The target is a HORMA domain-containing protein from Pentapetalae.

Target sequence: MAILTLSTDNYFVVAQKLKEAEITEQDSLLLTRNLLRIAIFNISYIRGLFPEKYFNDKSVPALEMKIKKLMPMDAESRRLIDWMEKGTLILLI

Starting binder sequence: NKKKKRLKKLLSFIAKLYKKSPKVRLAAARYFKKLAKGGKSKSQKKQADKILDELEDIIDDDDASDDVKEVAGDLADHIFFVFFQ

Predicted structure:
Amino acid sequence: MAILTLSTDNYFVVAQKLKEAEITEQDSLLLTRNLLRIAIFNISYIRGLFPEKYFNDKSVPALEMKIKKLMPMDAESRRLIDWMEKGTLILLI
Amino acid sequence: NKKKKRLKKLLSFIAKLYKKSPKVRLAAARYFKKLAKGGKSKSQKKQADKILDELEDIIDDDDASDDVKEVAGDLADHIFFVFFQ
Repeated sequence: MAILTLSTDNYFVVAQKLKEAEITEQDSLLLTRNLLRIAIFNISYIRGLFPEKYFNDKSVPALEMKIKKLMPMDAESRRLIDWMEKGTLILLI
Repeated sequence: NKKKKRLKKLLSFIAKLYKKSPKVRLAAARYFKKLAKGGKSKSQKKQADKILDELEDIIDDDDASDDVKEVAGDLADHIFFVFFQ
């Protein structure tokens, strides 16, 4: 509860909980959705869907890795990002 | 190879969440079904094709674990449903 309201990057906290095996079902749902979005963004990087300058590295210390985060640099990149975020907004209610 | 290793690690974490709670896997399916609503542009379908290509490469990757391949397959099914059903 308080952990889920600490930042816009709640997946860092929930990922740490997973590593420590202290994760609730609700935390699992939030983390899974974030990981699915990140996976899609990294696939788009690997397959060259957008120029490399559209991606920022983000560190995820709990996963001990850096990920590629797609940034809204043009209409197409914004559309993919907005599409992936639709379900997240609904589920946060 | 380094890019693919990162992706496999992400999929491995999703596999752990699916094992922790089968309801999480069902919620993921519902999430993608919500994203399937609405029309998809030709550009979006091209993007989906490339996403599916990478997922199929992972499914066929001898170095990927069975758990990672299963998640890649589930995600590929979801992407196909979203853009081509």

All structures and binding effects described here are computed, not measured.

## Trial 1: position 47

Changing binder Gln47 to Arg leaves predicted binding about the same. Arginine keeps the contact with target Leu49, reaches Phe50 and forms a salt bridge with Glu76, while binder Gln44 loses target Arg79. The starting design remains the incumbent, the best design so far.

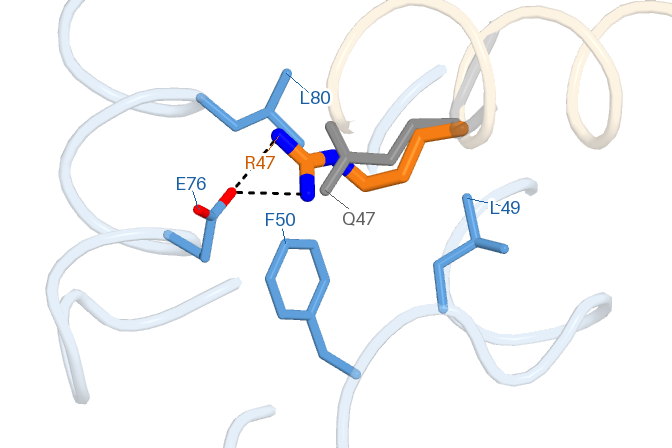
Gln47 to Arg, with the old side chain in gray, the new in orange, and target Leu49, Phe50, Glu76 and Leu80 in blue. Here and below, any dashes link polar atoms that lie close in one sampled model; only those that persist from model to model count as bonds in the text.

## Trial 2: positions 7 and 34

With binder Leu7 to Phe and Lys34 to Arg, predicted affinity falls. Phenylalanine adds target Asn42 to leucine's partners Ala39, Ile43 and Ile46, and arginine adds target Leu91. However, binder Leu10, Ile14 and Leu17 all lose contacts, so the bulkier ring may disturb how the first helix sits. Neither change is kept.

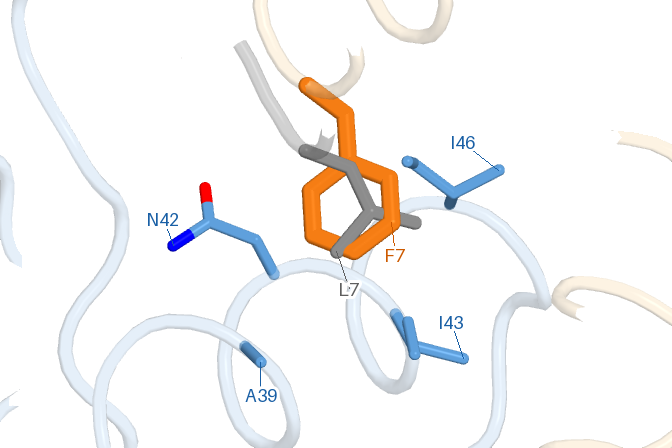
Leu7 to Phe beside target Ala39, Asn42, Ile43 and Ile46.

## Trial 3: positions 6, 10, 40 and 54

Binder Arg6 to Ser, Leu10 to Glu, Lys40 to Trp and Glu54 to Asn make predicted binding far weaker. No reliable bound structure emerges. Plausible causes include placing a charge where Leu10 meets hydrophobic target Ile38 and Met65, and removing Glu54's salt bridge to target Arg47. The incumbent stays.

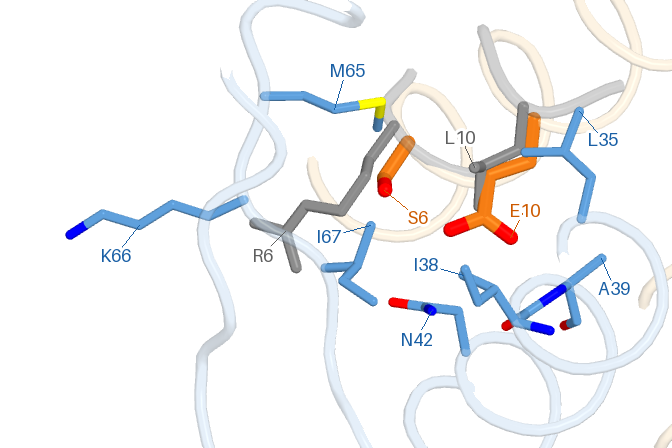
Leu10 to Glu and Arg6 to Ser, overlaid on the incumbent's pose near target Ile38, Asn42, Met65 and Lys66.

## Trial 4: positions 10 and 31

Binder Leu10 to Ile and Tyr31 to Phe raise predicted affinity. Isoleucine retains target Ile38, Asn42 and Met65 and adds Ala39 and Ile67, spanning a helix and a strand. Phenylalanine gives up tyrosine's hydrogen bond to the target Met84 backbone but nestles among Leu36, Met84, Gly87, Thr88 and Leu91. Better hydrophobic packing at either site could explain the gain, and both changes carry forward.

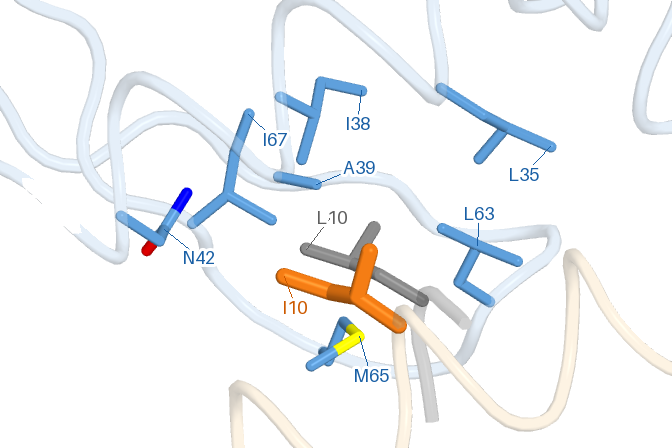
Leu10 to Ile among target Ile38, Ala39, Asn42, Met65 and Ile67.

## Trial 5: positions 10, 31, 38 and 47

The binder takes Ile10 to Leu, Phe31 to Leu, Gly38 to Ser and Gln47 to Asp, and predicted binding is weaker. Position 10 loses target Asn42, Met65 and Ile67, while position 31 trades target Leu36, Met84 and Gly87 for Thr32 and Arg33. A hydrogen bond from the new serine to target Trp83 apparently cannot compensate. The set is dropped.

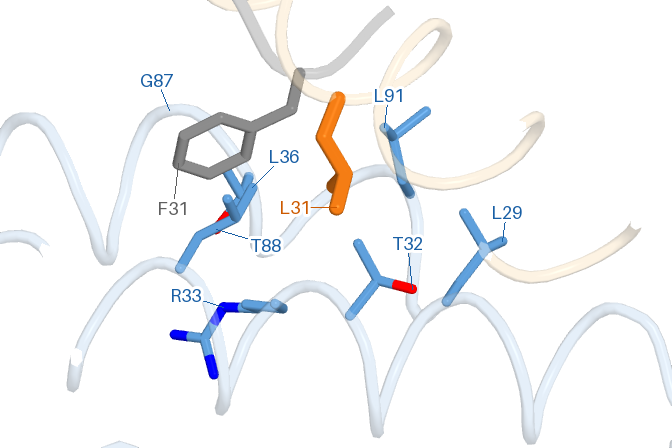
Phe31 to Leu near target Thr32, Arg33, Leu36, Thr88 and Leu91.

## Trial 6: position 14

Binder Ile14 to Met has little effect on predicted affinity. The longer side chain touches target Leu36 as well as Leu35, but the binder's own Leu35 loses target Gly87. These shifts may cancel, and isoleucine stays.

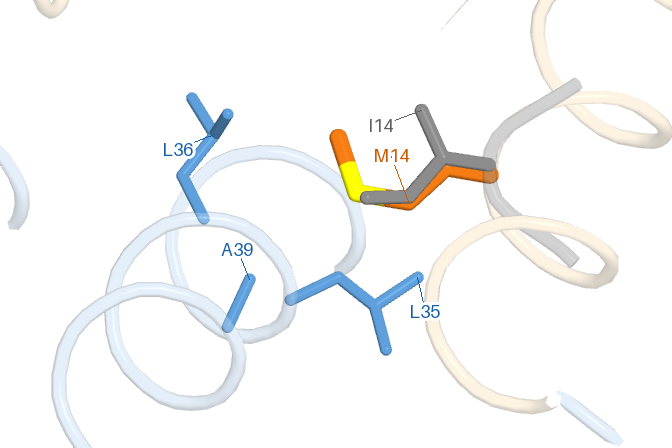
Ile14 to Met beside target Leu35, Leu36 and Ala39.

## Trial 7: positions 3, 4, 6 and 13

Lys3 to Gln, Lys4 to Arg, Arg6 to Asn and Phe13 to Leu, all in the binder's first helix, give stronger predicted binding. Gln3 adds target Lys68, and Arg4 rests against target Ile46. Asn6 preserves the hydrogen bond to the target Lys66 backbone and adds Met65, while Leu13 exchanges target Leu18 for Leu35. Less positive charge near the target's lysines may help, though no change is tested alone. This becomes the incumbent.

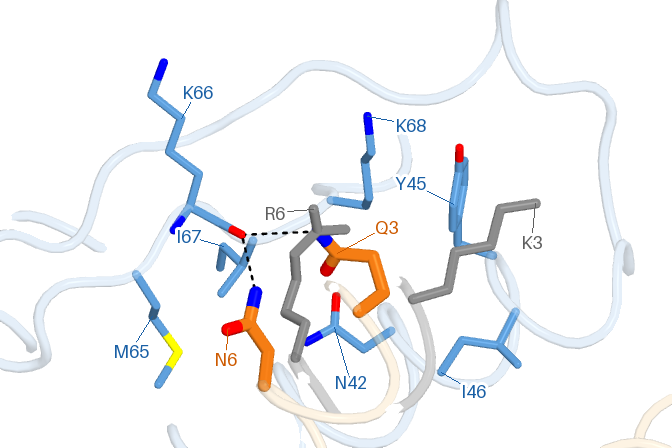
Lys3 to Gln and Arg6 to Asn near target Tyr45, Ile46, Met65, Lys66 and Lys68.

## Trial 8: positions 20, 27, 53 and 75

After binder Lys20 to Arg, Ala27 to Val, Asp53 to Phe and Leu75 to Glu, predicted affinity falls. Valine gains packing against target Leu29 and Leu91, but position 53 loses its backbone hydrogen bond to target Arg47. Glutamate also brings a charge against hydrophobic target Leu36, a likely cost. None is adopted.

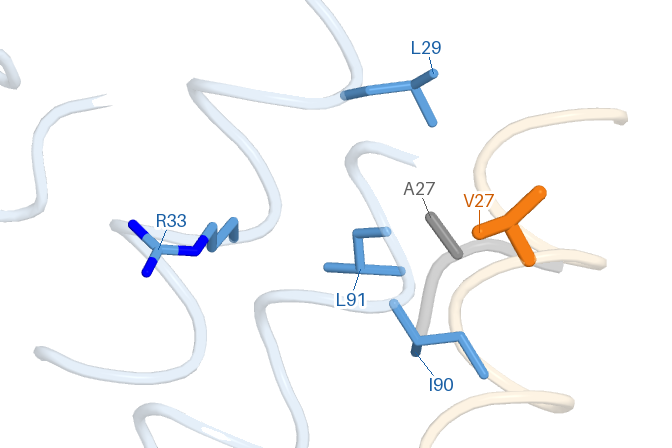
Ala27 to Val with target Leu29, Arg33, Ile90 and Leu91.

## Trial 9: positions 47 and 83

Binder Gln47 to Ile and Phe83 to Trp leave predicted binding essentially level. Both new side chains touch target Trp83, but binder Val24, Gln44 and Ile51 lose contacts, perhaps offsetting the added hydrophobic surface. The incumbent holds.

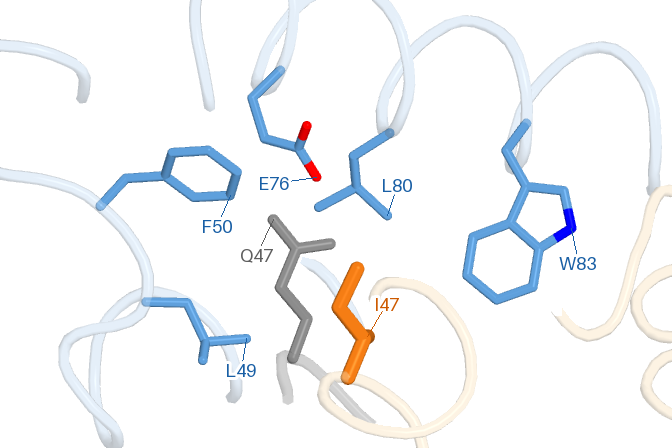
Gln47 to Ile near target Leu49, Phe50 and Trp83.

## Trial 10: positions 4 and 7

Binder Arg4 to Tyr and Leu7 to Ala weaken predicted binding. Tyrosine only grazes target Ile46, and alanine is too short to reproduce leucine's packing against target Ala39, Ile43 and Ile46. With trial 2, this suggests that position 7 suits a medium-sized side chain, although both trials include another change. The pair is discarded.

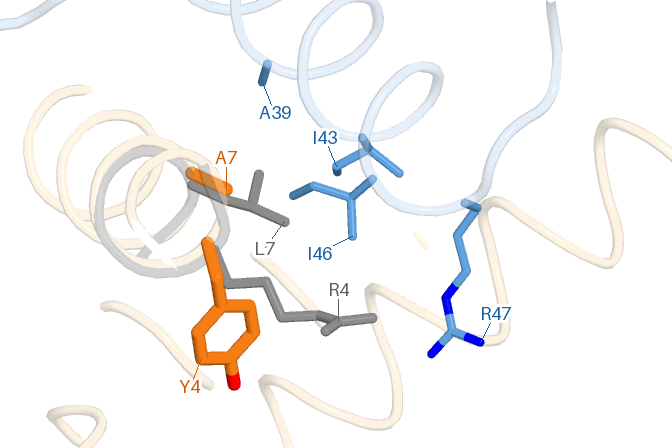
Leu7 to Ala and Arg4 to Tyr beside target Ala39, Ile43, Ile46 and Arg47.

## Trial 11: position 20

With binder Lys20 to Phe, predicted affinity hardly moves. The ring extends beyond target Ile23 to Thr24 and Ser28, while binder Val24 loses target Ser28 and Leu29. Packing seems merely redistributed, and lysine is retained.

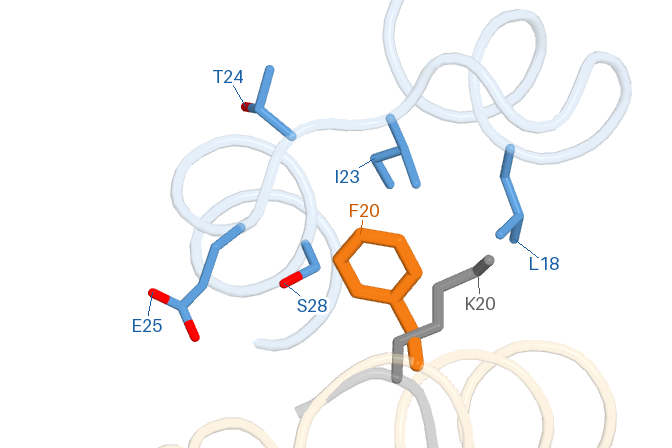
Lys20 to Phe near target Ile23, Thr24 and Ser28.

## Trial 12: positions 10, 31, 51 and 54

The binder changes are Ile10 to Val, Phe31 to Ile, Ile51 to Lys and Glu54 to Arg, and predicted affinity falls sharply. The binder cannot be placed with confidence, so only the old contacts offer clues. Positions 10 and 31 shrink, lysine brings charge toward target Ile40, Ile43 and Leu49, and arginine would face the like charge of target Arg47. All are dropped.

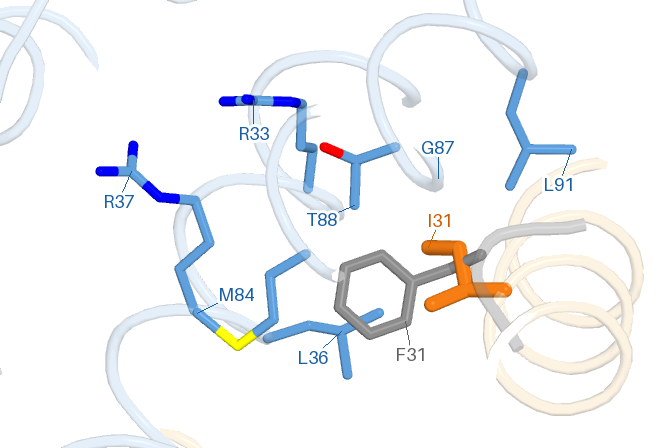
Phe31 to Ile with target Leu36, Met84, Gly87 and Thr88.

## Trial 13: positions 9, 31, 35 and 75

Binder Lys9 to Asp, Phe31 to His, Leu35 to Val and Leu75 to Met yield similar predicted binding. Aspartate loses the hydrogen bond to the target Leu63 backbone. Histidine leaves target Leu36 but keeps Met84 and Gly87 and hydrogen-bonds to the Thr88 backbone, possibly compensating. Valine and methionine preserve contact with target Trp83 and Leu36, respectively. The incumbent is unchanged.

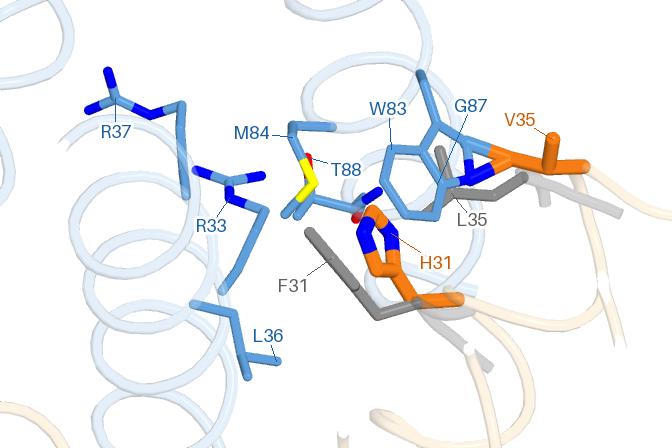
Phe31 to His and Leu35 to Val near target Trp83, Met84, Gly87 and Thr88.

## Trial 14: position 54

Changing binder Glu54 to Gln keeps predicted affinity roughly steady. Glutamine still lies against target Ile43 and Arg47, and a hydrogen bond to Arg47 replaces the salt bridge. A neutral polar partner appears sufficient, but glutamate stays.

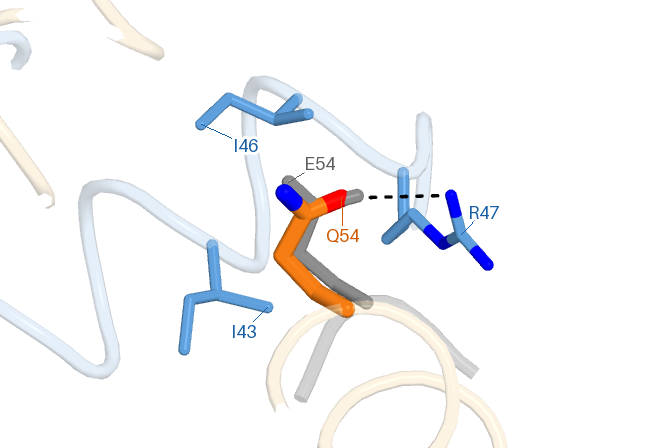
Glu54 to Gln beside target Ile43, Ile46 and Arg47.

## Trial 15: position 55

With binder Leu55 to Tyr, predicted affinity rises. Both side chains touch target Ile43, so the direct contact does not explain the gain. The effect may be indirect: binder Gln3 gains a backbone hydrogen bond to target Asn42, binder Lys9 bonds to the target Glu64 backbone, and binder Phe31 trades target Met84 and Gly87 for Ile40. Tyrosine joins the incumbent.

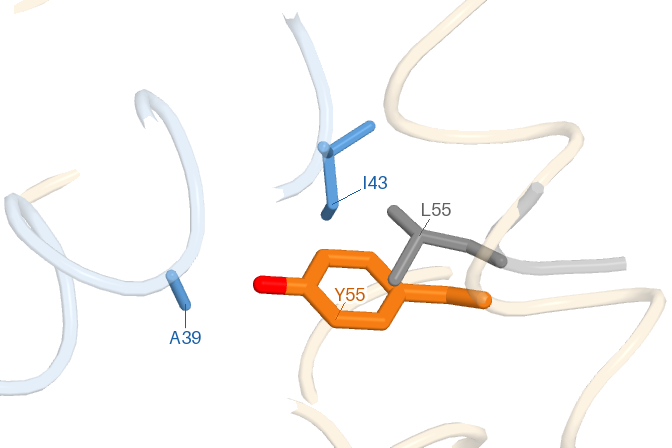
Leu55 to Tyr with target Ala39 and Ile43.

## Trial 16: position 34

Binder Lys34 to Val makes no clear difference to predicted binding. Lysine only skims target Gly87 through Ile90, whereas valine settles against Gly87. That contact seems to add little, and the change is not kept.

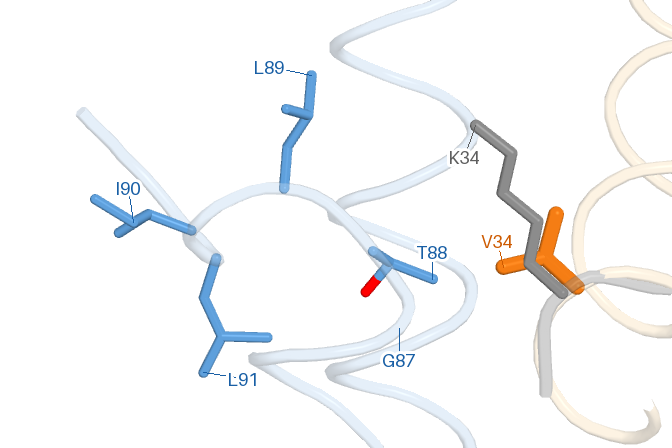
Lys34 to Val alongside target Gly87 through Leu91.

## Trial 17: positions 3, 21, 27 and 31

Following binder Gln3 to Arg, Ser21 to Asp, Ala27 to Asp and Phe31 to Ile, predicted binding is much weaker. The binder shifts on the target. Position 3 loses its hydrogen bonds to target Asn42 and Lys66, position 21 loses its bond to target Glu25, and position 31 leaves its former partners for target Leu91. Repulsion of Arg3 by target Lys68, or of Asp21 by target Glu25, may contribute. The incumbent stands.

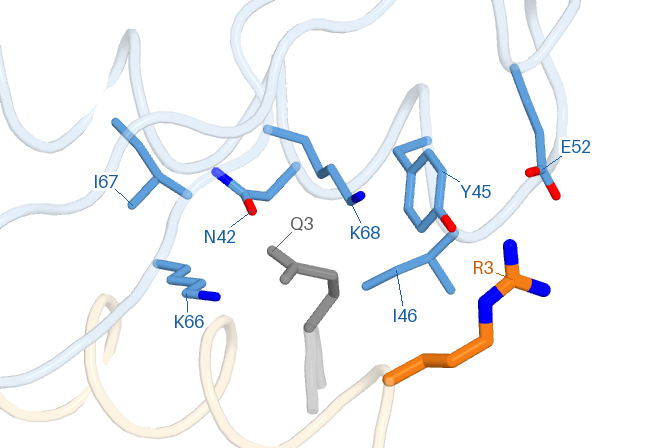
Gln3 to Arg near target Asn42, Tyr45, Ile46, Lys66 and Lys68.

## Trial 18: position 31

On its own, binder Phe31 to Leu lowers predicted affinity. Leucine keeps target Leu36 and Thr88 and gains Gly87, but loses Arg37 and Ile40. Since histidine is tolerated in trial 13, a flat ring may matter more here than hydrophobicity alone. Phenylalanine stays.

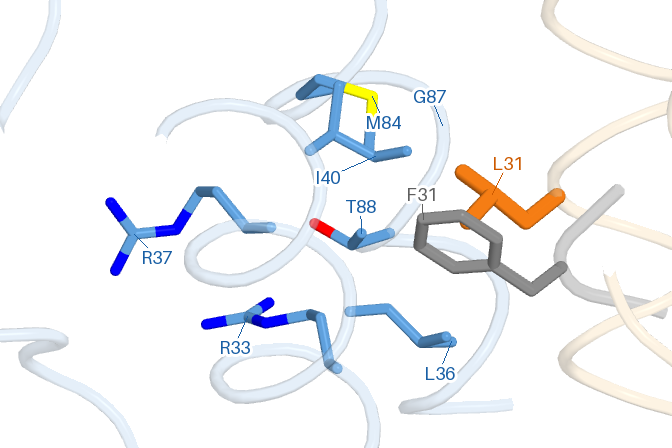
Phe31 to Leu among target Leu36, Arg37, Ile40, Gly87 and Thr88.

## What the predictions favor

The best design comes from trial 15, with far stronger predicted binding than the start. It carries Lys3 to Gln, Lys4 to Arg, Arg6 to Asn, Leu10 to Ile, Phe13 to Leu, Tyr31 to Phe and Leu55 to Tyr.

Final binder sequence: NKQRKNLKKILSLIAKLYKKSPKVRLAAARFFKKLAKGGKSKSQKKQADKILDEYEDIIDDDDASDDVKEVAGDLADHIFFVFFQ

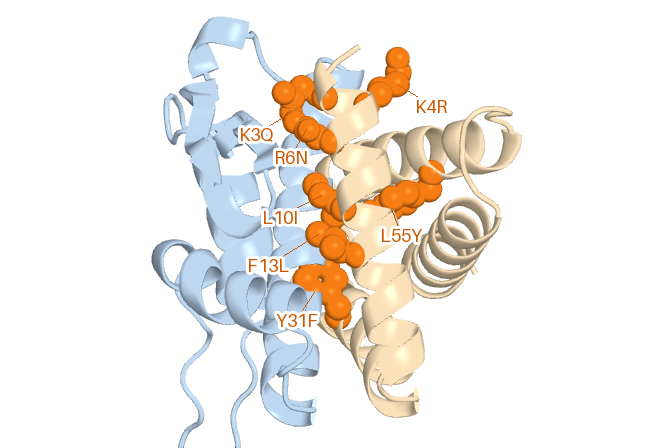
The final complex, with the target in pale blue, the binder in pale orange and side chains that differ from the start as orange spheres.

The predictions favor an aliphatic face on the binder's first helix, with Leu7, Ile10, Leu13, Ile14 and Leu17 lining the target helix from Ser28 to Ile46. Beside it, polar binder Gln3, Asn6 and Lys9 hydrogen-bond to the target strand's backbone at Glu64 and Lys66. Aromatic rings are preferred to leucine at binder positions 31 and 55, near target Leu36 and Ile43, respectively. Hydrophobic binder residues 35 and 83 cover target Trp83, while binder Asp57 and either Glu or Gln at 54 pair with target Arg47.

The clearest change to avoid is leucine at binder position 31. Combined changes also argue, less directly, against charges at hydrophobic positions 10, 51 and 75, a much larger or smaller residue at 7, and like charges at 3, 21 and 54 facing target Lys68, Glu25 and Arg47. Extra contacts at binder positions 20, 34 and 47 bring no clear predicted gain.